A helical protein surface that mixes oily side chains with charged and polar ones poses a double problem for an antibody. Its loops must cover the nonpolar patches while offering partners to the polar groups they take out of water. The target here is a bacterial TetR family transcriptional regulator, and the binder is an antibody Fv. All structures and binding effects are computed, and none has been measured.

Target: MADSDSRTLMLVGAINAFREHGIATTSLTEIVERSGAPRGSVYHYFPEGKGQLAGEAVAYFGRGVSAAISSMIAQSSPPEIIDAVVTIFRNSLVESDFTSSCPVAAAAVEGASTPAALTAAGESFTSWESLLTSFFWQQGQPSETAAQWATVVIASIEGATLMAKAQHTTAPLDRIGAHLKALVSAPS

Starting Fv: VH: EVQLQQSGAELVRPGASVKLSCKASGYTFTSDYMHWVKQTPVHGLEWIGAIDPKSGETVYNQKFKGKATLTADISSTTAYMELRSLTSEDSAVYFCISQLDIFPYDYWGQGTTLTVSS VL: DIVMTQSPSSLAVSAGEKVTLSCKSSQSLLFYLFQLNLLAWYQQKPGLSPTLLIYWASNRHSGVPDRFTGSGSGTDFTLTITSVQAEDLAVYYCKQYYDGLTFGGGTKLEIK

Modelled complex:
């Protein structure tokens, strides 16, 4: 059972490099080295080069998070969803000794030089918001409140992750997590 | 709340077959794999396999290929495991488990005791 | 198949003591996309189903006492119980869920 191929290995390598030091500062050589993929294979899989690879990598990560949210919705209450998403970002920070950030956020910040990655980031945020909005609505929240909660959840976790990375502590993320759980536990 | 209700204890003779059931409630049955696990004092907990209830696709531990057959009925939200050609080695407690592949929460049934005896 | 090796197979300690259980995987359980170790710890008391203690290697499940701590990454994982209590009498299992499910052989903890 093969669980990855060379193309996918390059996407994951790119994601890991982007989350550590951003898209603009990541070279194709670094991505190949991180991925373990054959040297010289980049243009075979990504004929348009780094821009294409960056866009596809951000989209791949974004779809992964969307799939995670979709899967958890089936078995979880609102505060459990908050805990799970916060834990994903928290564990990523700790495992990287606070050098990692969200690659979708990186694409949003740096995106002028990498339009495909910026587009993929926008689509990722839209997908995450739509999933959470639908979830909160199904849990009994009015549509306006559900959409507001979805945006607050995503924006707060992304912002707290940036703060946690810069401050070299998970404290901002832990505080936001506690507040978001209280928010989504309130009756409508 | 998620609940997995397993069928009751079974006493069967060697050579027979048995079909164990696991009724799911409190979540979308088609969203997760349903896993089956065997527990004995000698071998501890052993994974038998899993089924995707939506597609019917199965994955088996190599040790249990040919012994176990997993099926699911979406309309009744029930997963089944058939064990064939029973021997005393098949005497065990069997659990069903609802789990997404990478996500943190799983739910266990209460277990079904199978005794294979002449 | 991913092989999980647990040690020790059993131990007996006095209440209040600290215990450390080891679980080793034949391959890395680090899921690189989210940087999560797909390793869980379970407690099984006699006659009951296993109950989840720790998920993603180090995260305590809701309601699990602070004396239970999971740690480790990649292939080497540890469950630590500080100040063991009488109700901690159980068999403890690690489980990988990276590819299928596989369990360690279990560690039987007895309290004097």

Numbering runs sequentially along each chain and follows no antibody scheme. Binder residues carry the label VH or VL, and unlabelled residues belong to the target. Each round is compared with the baseline, the best design so far. At first this is the starting Fv, which has no reliably modelled position on the target.

Round 1 makes the swap VL L33I in CDR-L1, and of the two designs the baseline is the better predicted binder. Isoleucine is as oily as leucine but branches closer to the backbone. Neither design docks convincingly, so contacts cannot explain the difference.

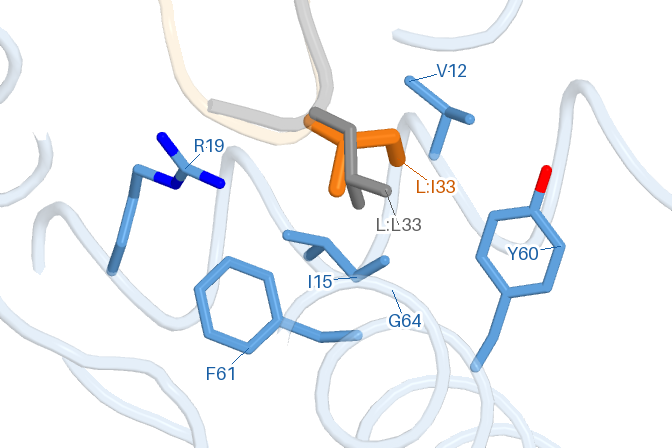
VL L33I near target I15, Y60 and F61, with the old side chain gray, the new one orange and target residues blue. Here and below, any dashes link polar atoms that lie close in one sampled model; the text goes by what most predictions agree on, which may be fewer bonds.

Round 2 combines VH Y107K/VL L33T/VL Y55R, and the computed interaction weakens. Positive charges replace aromatic rings in CDR-H3 and the VL framework, while CDR-L1 loses a leucine. The placement remains uncertain, and no single swap can be blamed.

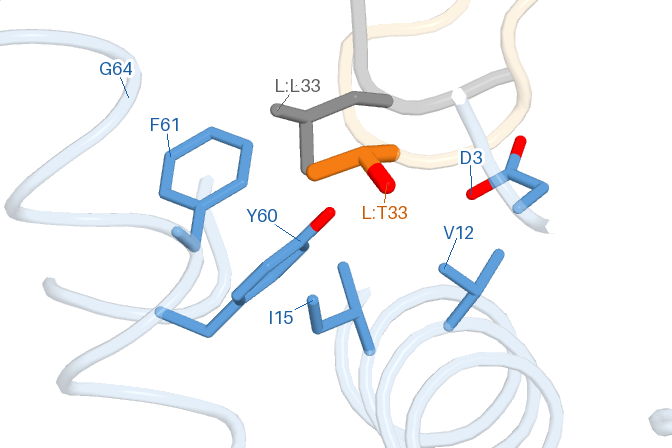
VL L33T with target V12, I15, Y60 and F61.

With VL N37D in round 3, the Fv is predicted to bind less tightly. This CDR-L1 swap keeps the shape but trades a hydrogen-bond donor for a negative charge. There is still no dependable complex from which to read a cause.

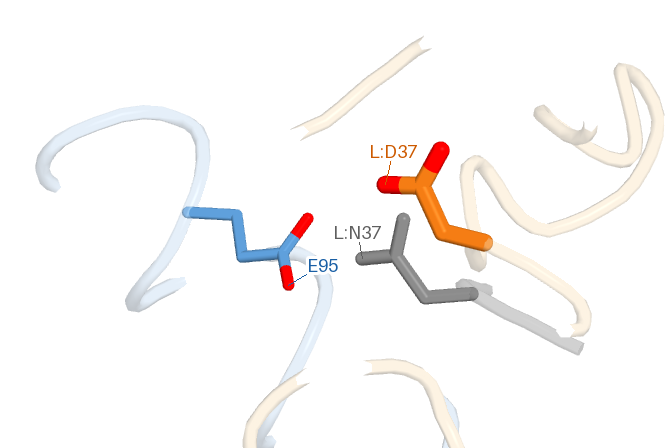
VL N37D with target E95.

In round 4, VL Q35W leaves predicted recognition about the same. The CDR-L1 tryptophan does find a modelled seat, against R19, N91, S92, E95 and S96. Laying a broad ring on this polar patch brings no clear gain, however, and the starting Fv remains the baseline.

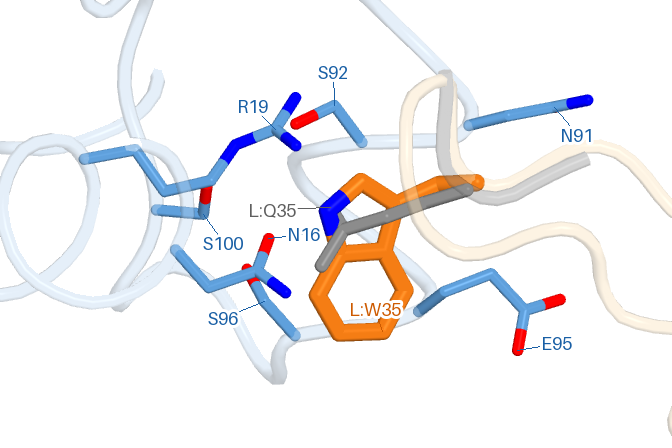
VL Q35W among target R19, N91, S92, E95 and S96.

Round 5 brings VH F103A/VH Y107F/VL F34Y/VL D99E, and the predictions prefer the baseline. CDR-H3 loses a ring and a hydroxyl, CDR-L1 gains a hydroxyl, and an acid in CDR-L3 lengthens. Without a settled orientation, their effects cannot be separated.

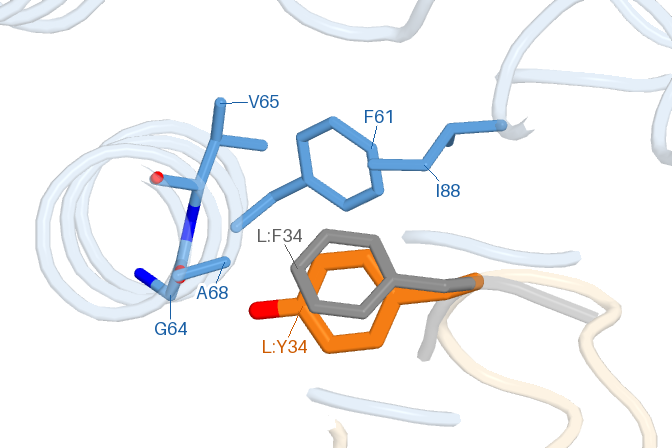
VL F34Y with target F61, G64, V65 and I88.

Round 6 pairs VH F103W/VL Y55E, and the modelled interaction is weaker. One swap enlarges a CDR-H3 ring and the other puts an acid in the framework. Again no trustworthy contacts account for the result, and both are dropped.

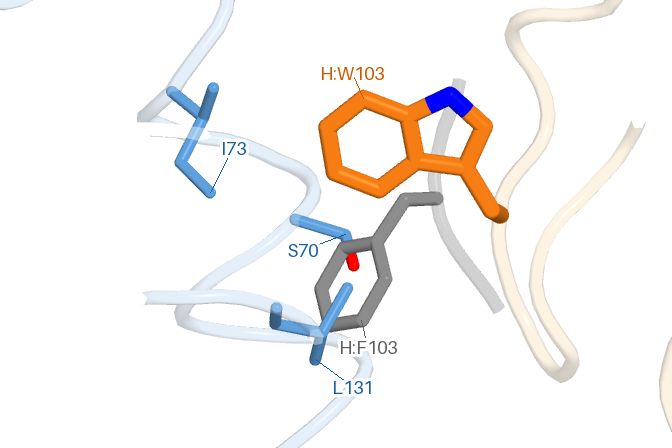
VH F103W with target S70, I73 and L131, the old binder laid onto the new pose.

With VL Y32L in round 7, the Fv is expected to bind far more tightly. It now takes a definite position, in which the backbone of VL L32 hydrogen-bonds to N16. A backbone bond needs no particular side chain, so the likely benefit is indirect: the smaller leucine may let CDR-L1 settle against the target. Its neighbours VL L33 and VL F34 lie on a nonpolar patch around F61. This variant becomes the baseline.

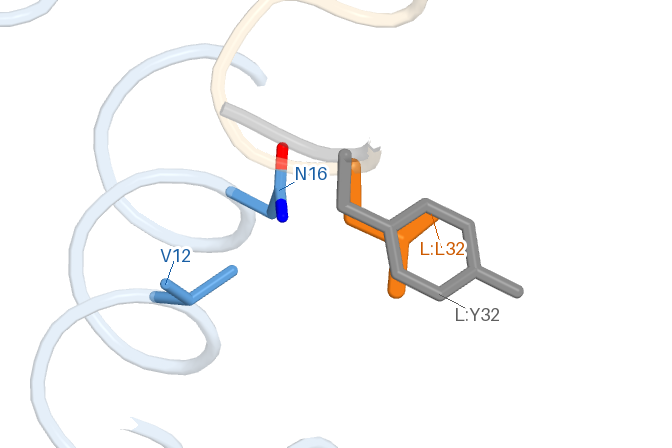
VL Y32L beside target V12 and N16.

In round 8, VL Q35N leaves computed recognition essentially intact. Glutamine hydrogen-bonds to R19, S92 and S100, whereas the shorter asparagine keeps the bond to S92 and still rests against S92 and E95. The longer reach seems dispensable, perhaps because water can satisfy the released groups. The baseline keeps its glutamine.

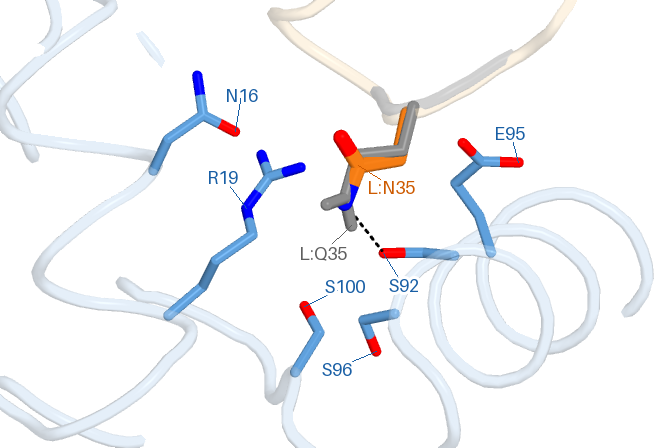
VL Q35N with target R19, S92, E95 and S100.

Round 9 tests VH F103V/VL L33Y/VL W56M, and the baseline is predicted to be the better binder. The Fv shifts on the target. VL Y33 adds contacts with V12 and I15, but position 56 in CDR-L2 leaves T87 and I88 for A67 and S71, and VH 103 moves from A68 to S66. The richer contacts of the tyrosine may not repay the loss of the tryptophan's seat, though the swaps are not tested separately.

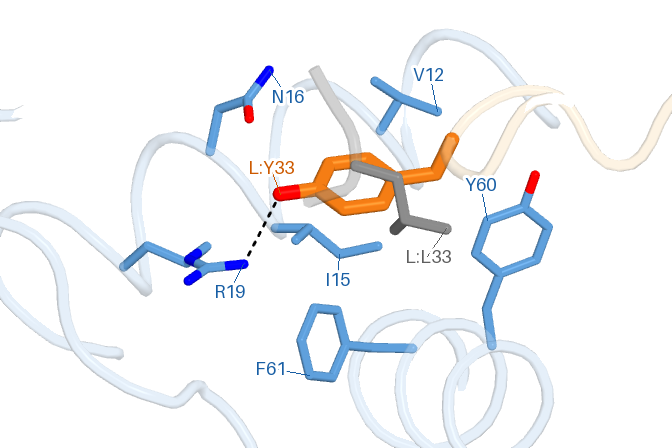
VL L33Y with target V12, I15, R19, Y60 and F61.

Round 10 applies VH D32N/VH L100R/VL L30F/VL Q35N, and the predicted interaction weakens. VH 32 in CDR-H1 still bonds to Q75, VH 100 in CDR-H3 still touches S71, and VL 30 in CDR-L1 still meets E95. VL N35 gives up S100 and E95, however, while VL L32 loses its bond to N16 and VL L36 its contact with I88. Since VL Q35N alone is tolerated, the bulkier arginine or phenylalanine may be unsettling the fit. The baseline stands.

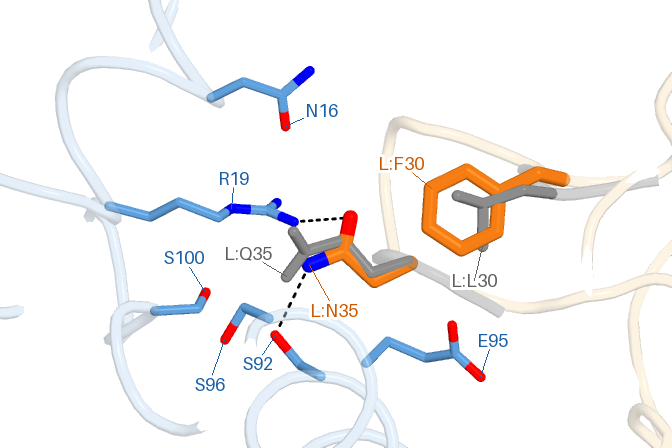
VL Q35N and VL L30F near target R19, S92, E95 and S100.

With VL F34G/VL Y98N in round 11, the Fv is predicted to bind far less tightly. It no longer holds a defined position. In the baseline, VL F34 spans F61, G64, V65 and I88, a ring well suited to the room that a target glycine leaves on a helix. VL Y98 in CDR-L3 touches only A2. Removing the phenylalanine and loosening the loop is the likelier cause, although the pair leaves this unproven.

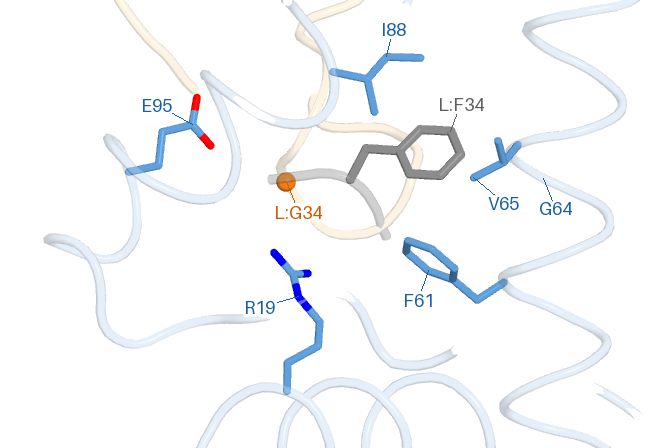
VL F34G with target F61, G64, V65 and I88.

In round 12, VL L30K/VL W56T makes modelled recognition far poorer. The docking again becomes uncertain. Threonine probably cannot cover T87 and I88 as tryptophan does, and any attraction between the new lysine and E95, the leucine's former partner, fails to rescue the pair. Both swaps are discarded.

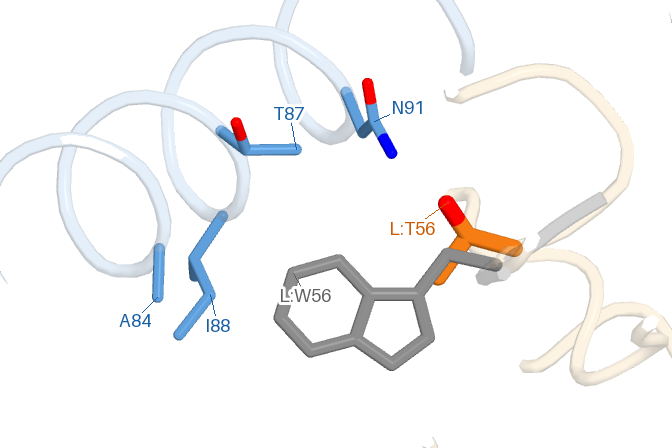
VL W56T with target A84, T87, I88 and N91, the variant laid onto the earlier design's pose.

Round 13 joins VH F103L/VL Q35N, and the variant is the better predicted binder. Where phenylalanine meets A68, leucine lies against S71 and M72, plausibly a closer fit to the flexible methionine. VL N35 bonds to R19 and S92 but not S100. Because VL Q35N alone is neutral on this same baseline, the leucine probably supplies the gain. Both swaps are carried forward.

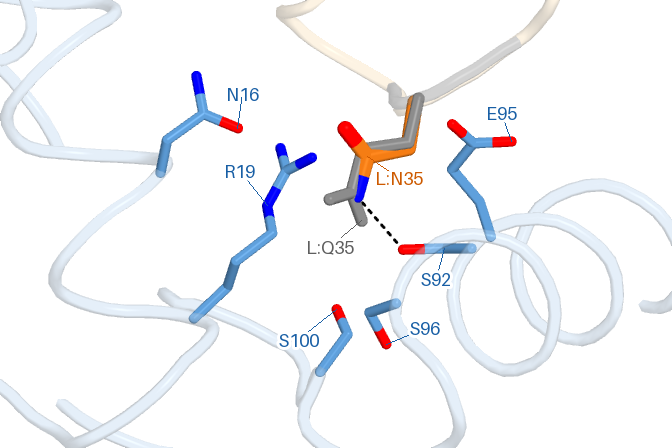
VL Q35N among target N16, R19, S92 and E95.

Round 14 introduces VH S31V/VH L100H/VH Y105F/VL F31Y, and the computed interaction strengthens. In CDR-H1, VH V31 presses on A74 and Q75, where serine only grazes A74. In CDR-H3, VH H100 turns a simple contact with S71 into a hydrogen bond, and VH F105 reaches M72 and Q75, which the tyrosine does not steadily do. VH L103 lets go of S71, and VL 31 in CDR-L1 has no lasting contact either way. Together the swaps seem to match this end of the helix better, and all enter the baseline.

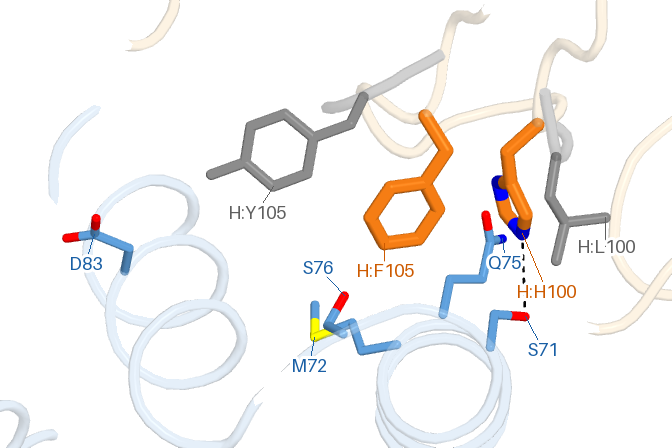
VH Y105F and VH L100H with target S71, M72 and Q75.

With VH D32N/VH Y33D/VH D101E in round 15, the Fv is expected to bind more tightly. VH N32 keeps the aspartate's bond to Q75, VH 33 in CDR-H1 and VH 101 in CDR-H3 stay without steady partners, and VH V31 loses Q75. The contacts do not explain the gain. All three swaps are kept.

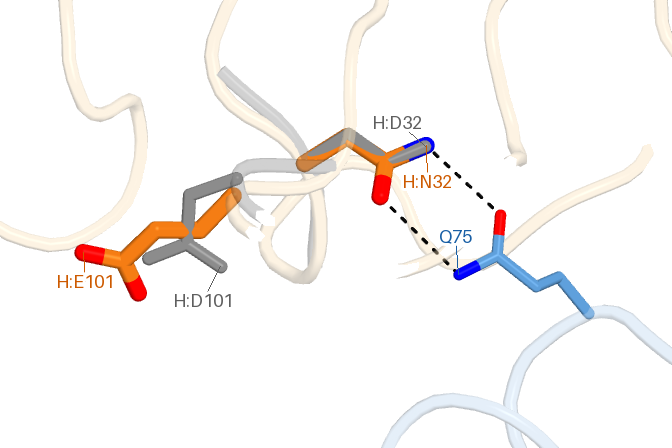
VH D32N and VH D101E near target Q75.

This design is the best overall, with a confidently modelled interface and far better predicted binding than the start. It carries VH S31V/D32N/Y33D/L100H/D101E/F103L/Y105F and VL F31Y/Y32L/Q35N.

Final Fv: VH: EVQLQQSGAELVRPGASVKLSCKASGYTFTVNDMHWVKQTPVHGLEWIGAIDPKSGETVYNQKFKGKATLTADISSTTAYMELRSLTSEDSAVYFCISQHEILPFDYWGQGTTLTVSS VL: DIVMTQSPSSLAVSAGEKVTLSCKSSQSLLYLLFNLNLLAWYQQKPGLSPTLLIYWASNRHSGVPDRFTGSGSGTDFTLTITSVQAEDLAVYYCKQYYDGLTFGGGTKLEIK

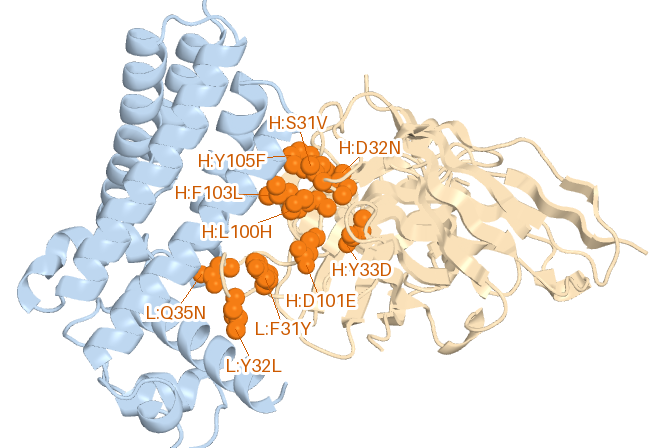
The final complex, with the target pale blue, the binder pale orange and side chains that differ from the start as orange spheres.

The predictions favor a binder that anchors CDR-L1 on the nonpolar patch: leucine at VL 33 against Y60 and F61, and phenylalanine at VL 34 over F61, G64, V65 and I88. VL L36 and VL W56 extend the cover across I88. Leucine in place of tyrosine at VL 32 is the one swap shown to help alone, and the backbones of VL 32 and VL 33 end up bonded to R19. The polar rim suits neutral hydrogen-bonding groups, with an amide at VL 35 for R19 and S92, VL N37 and VL S73 for E95, and VL N59 for N91.

On the VH side, the models favor nonpolar side chains at 31, 103 and 105 around A68, M72 and A74, histidine at 100 for S71, and asparagine at 32 and tyrosine at 107 for Q75. They argue against isoleucine at VL 33 and against an acid at VL 37, which would probably repel E95, although both are tried only on the starting Fv. Above all, they discourage shrinking the rings at VL 34 and VL 56, since the steepest predicted losses each come from a pair of swaps that removes one of them.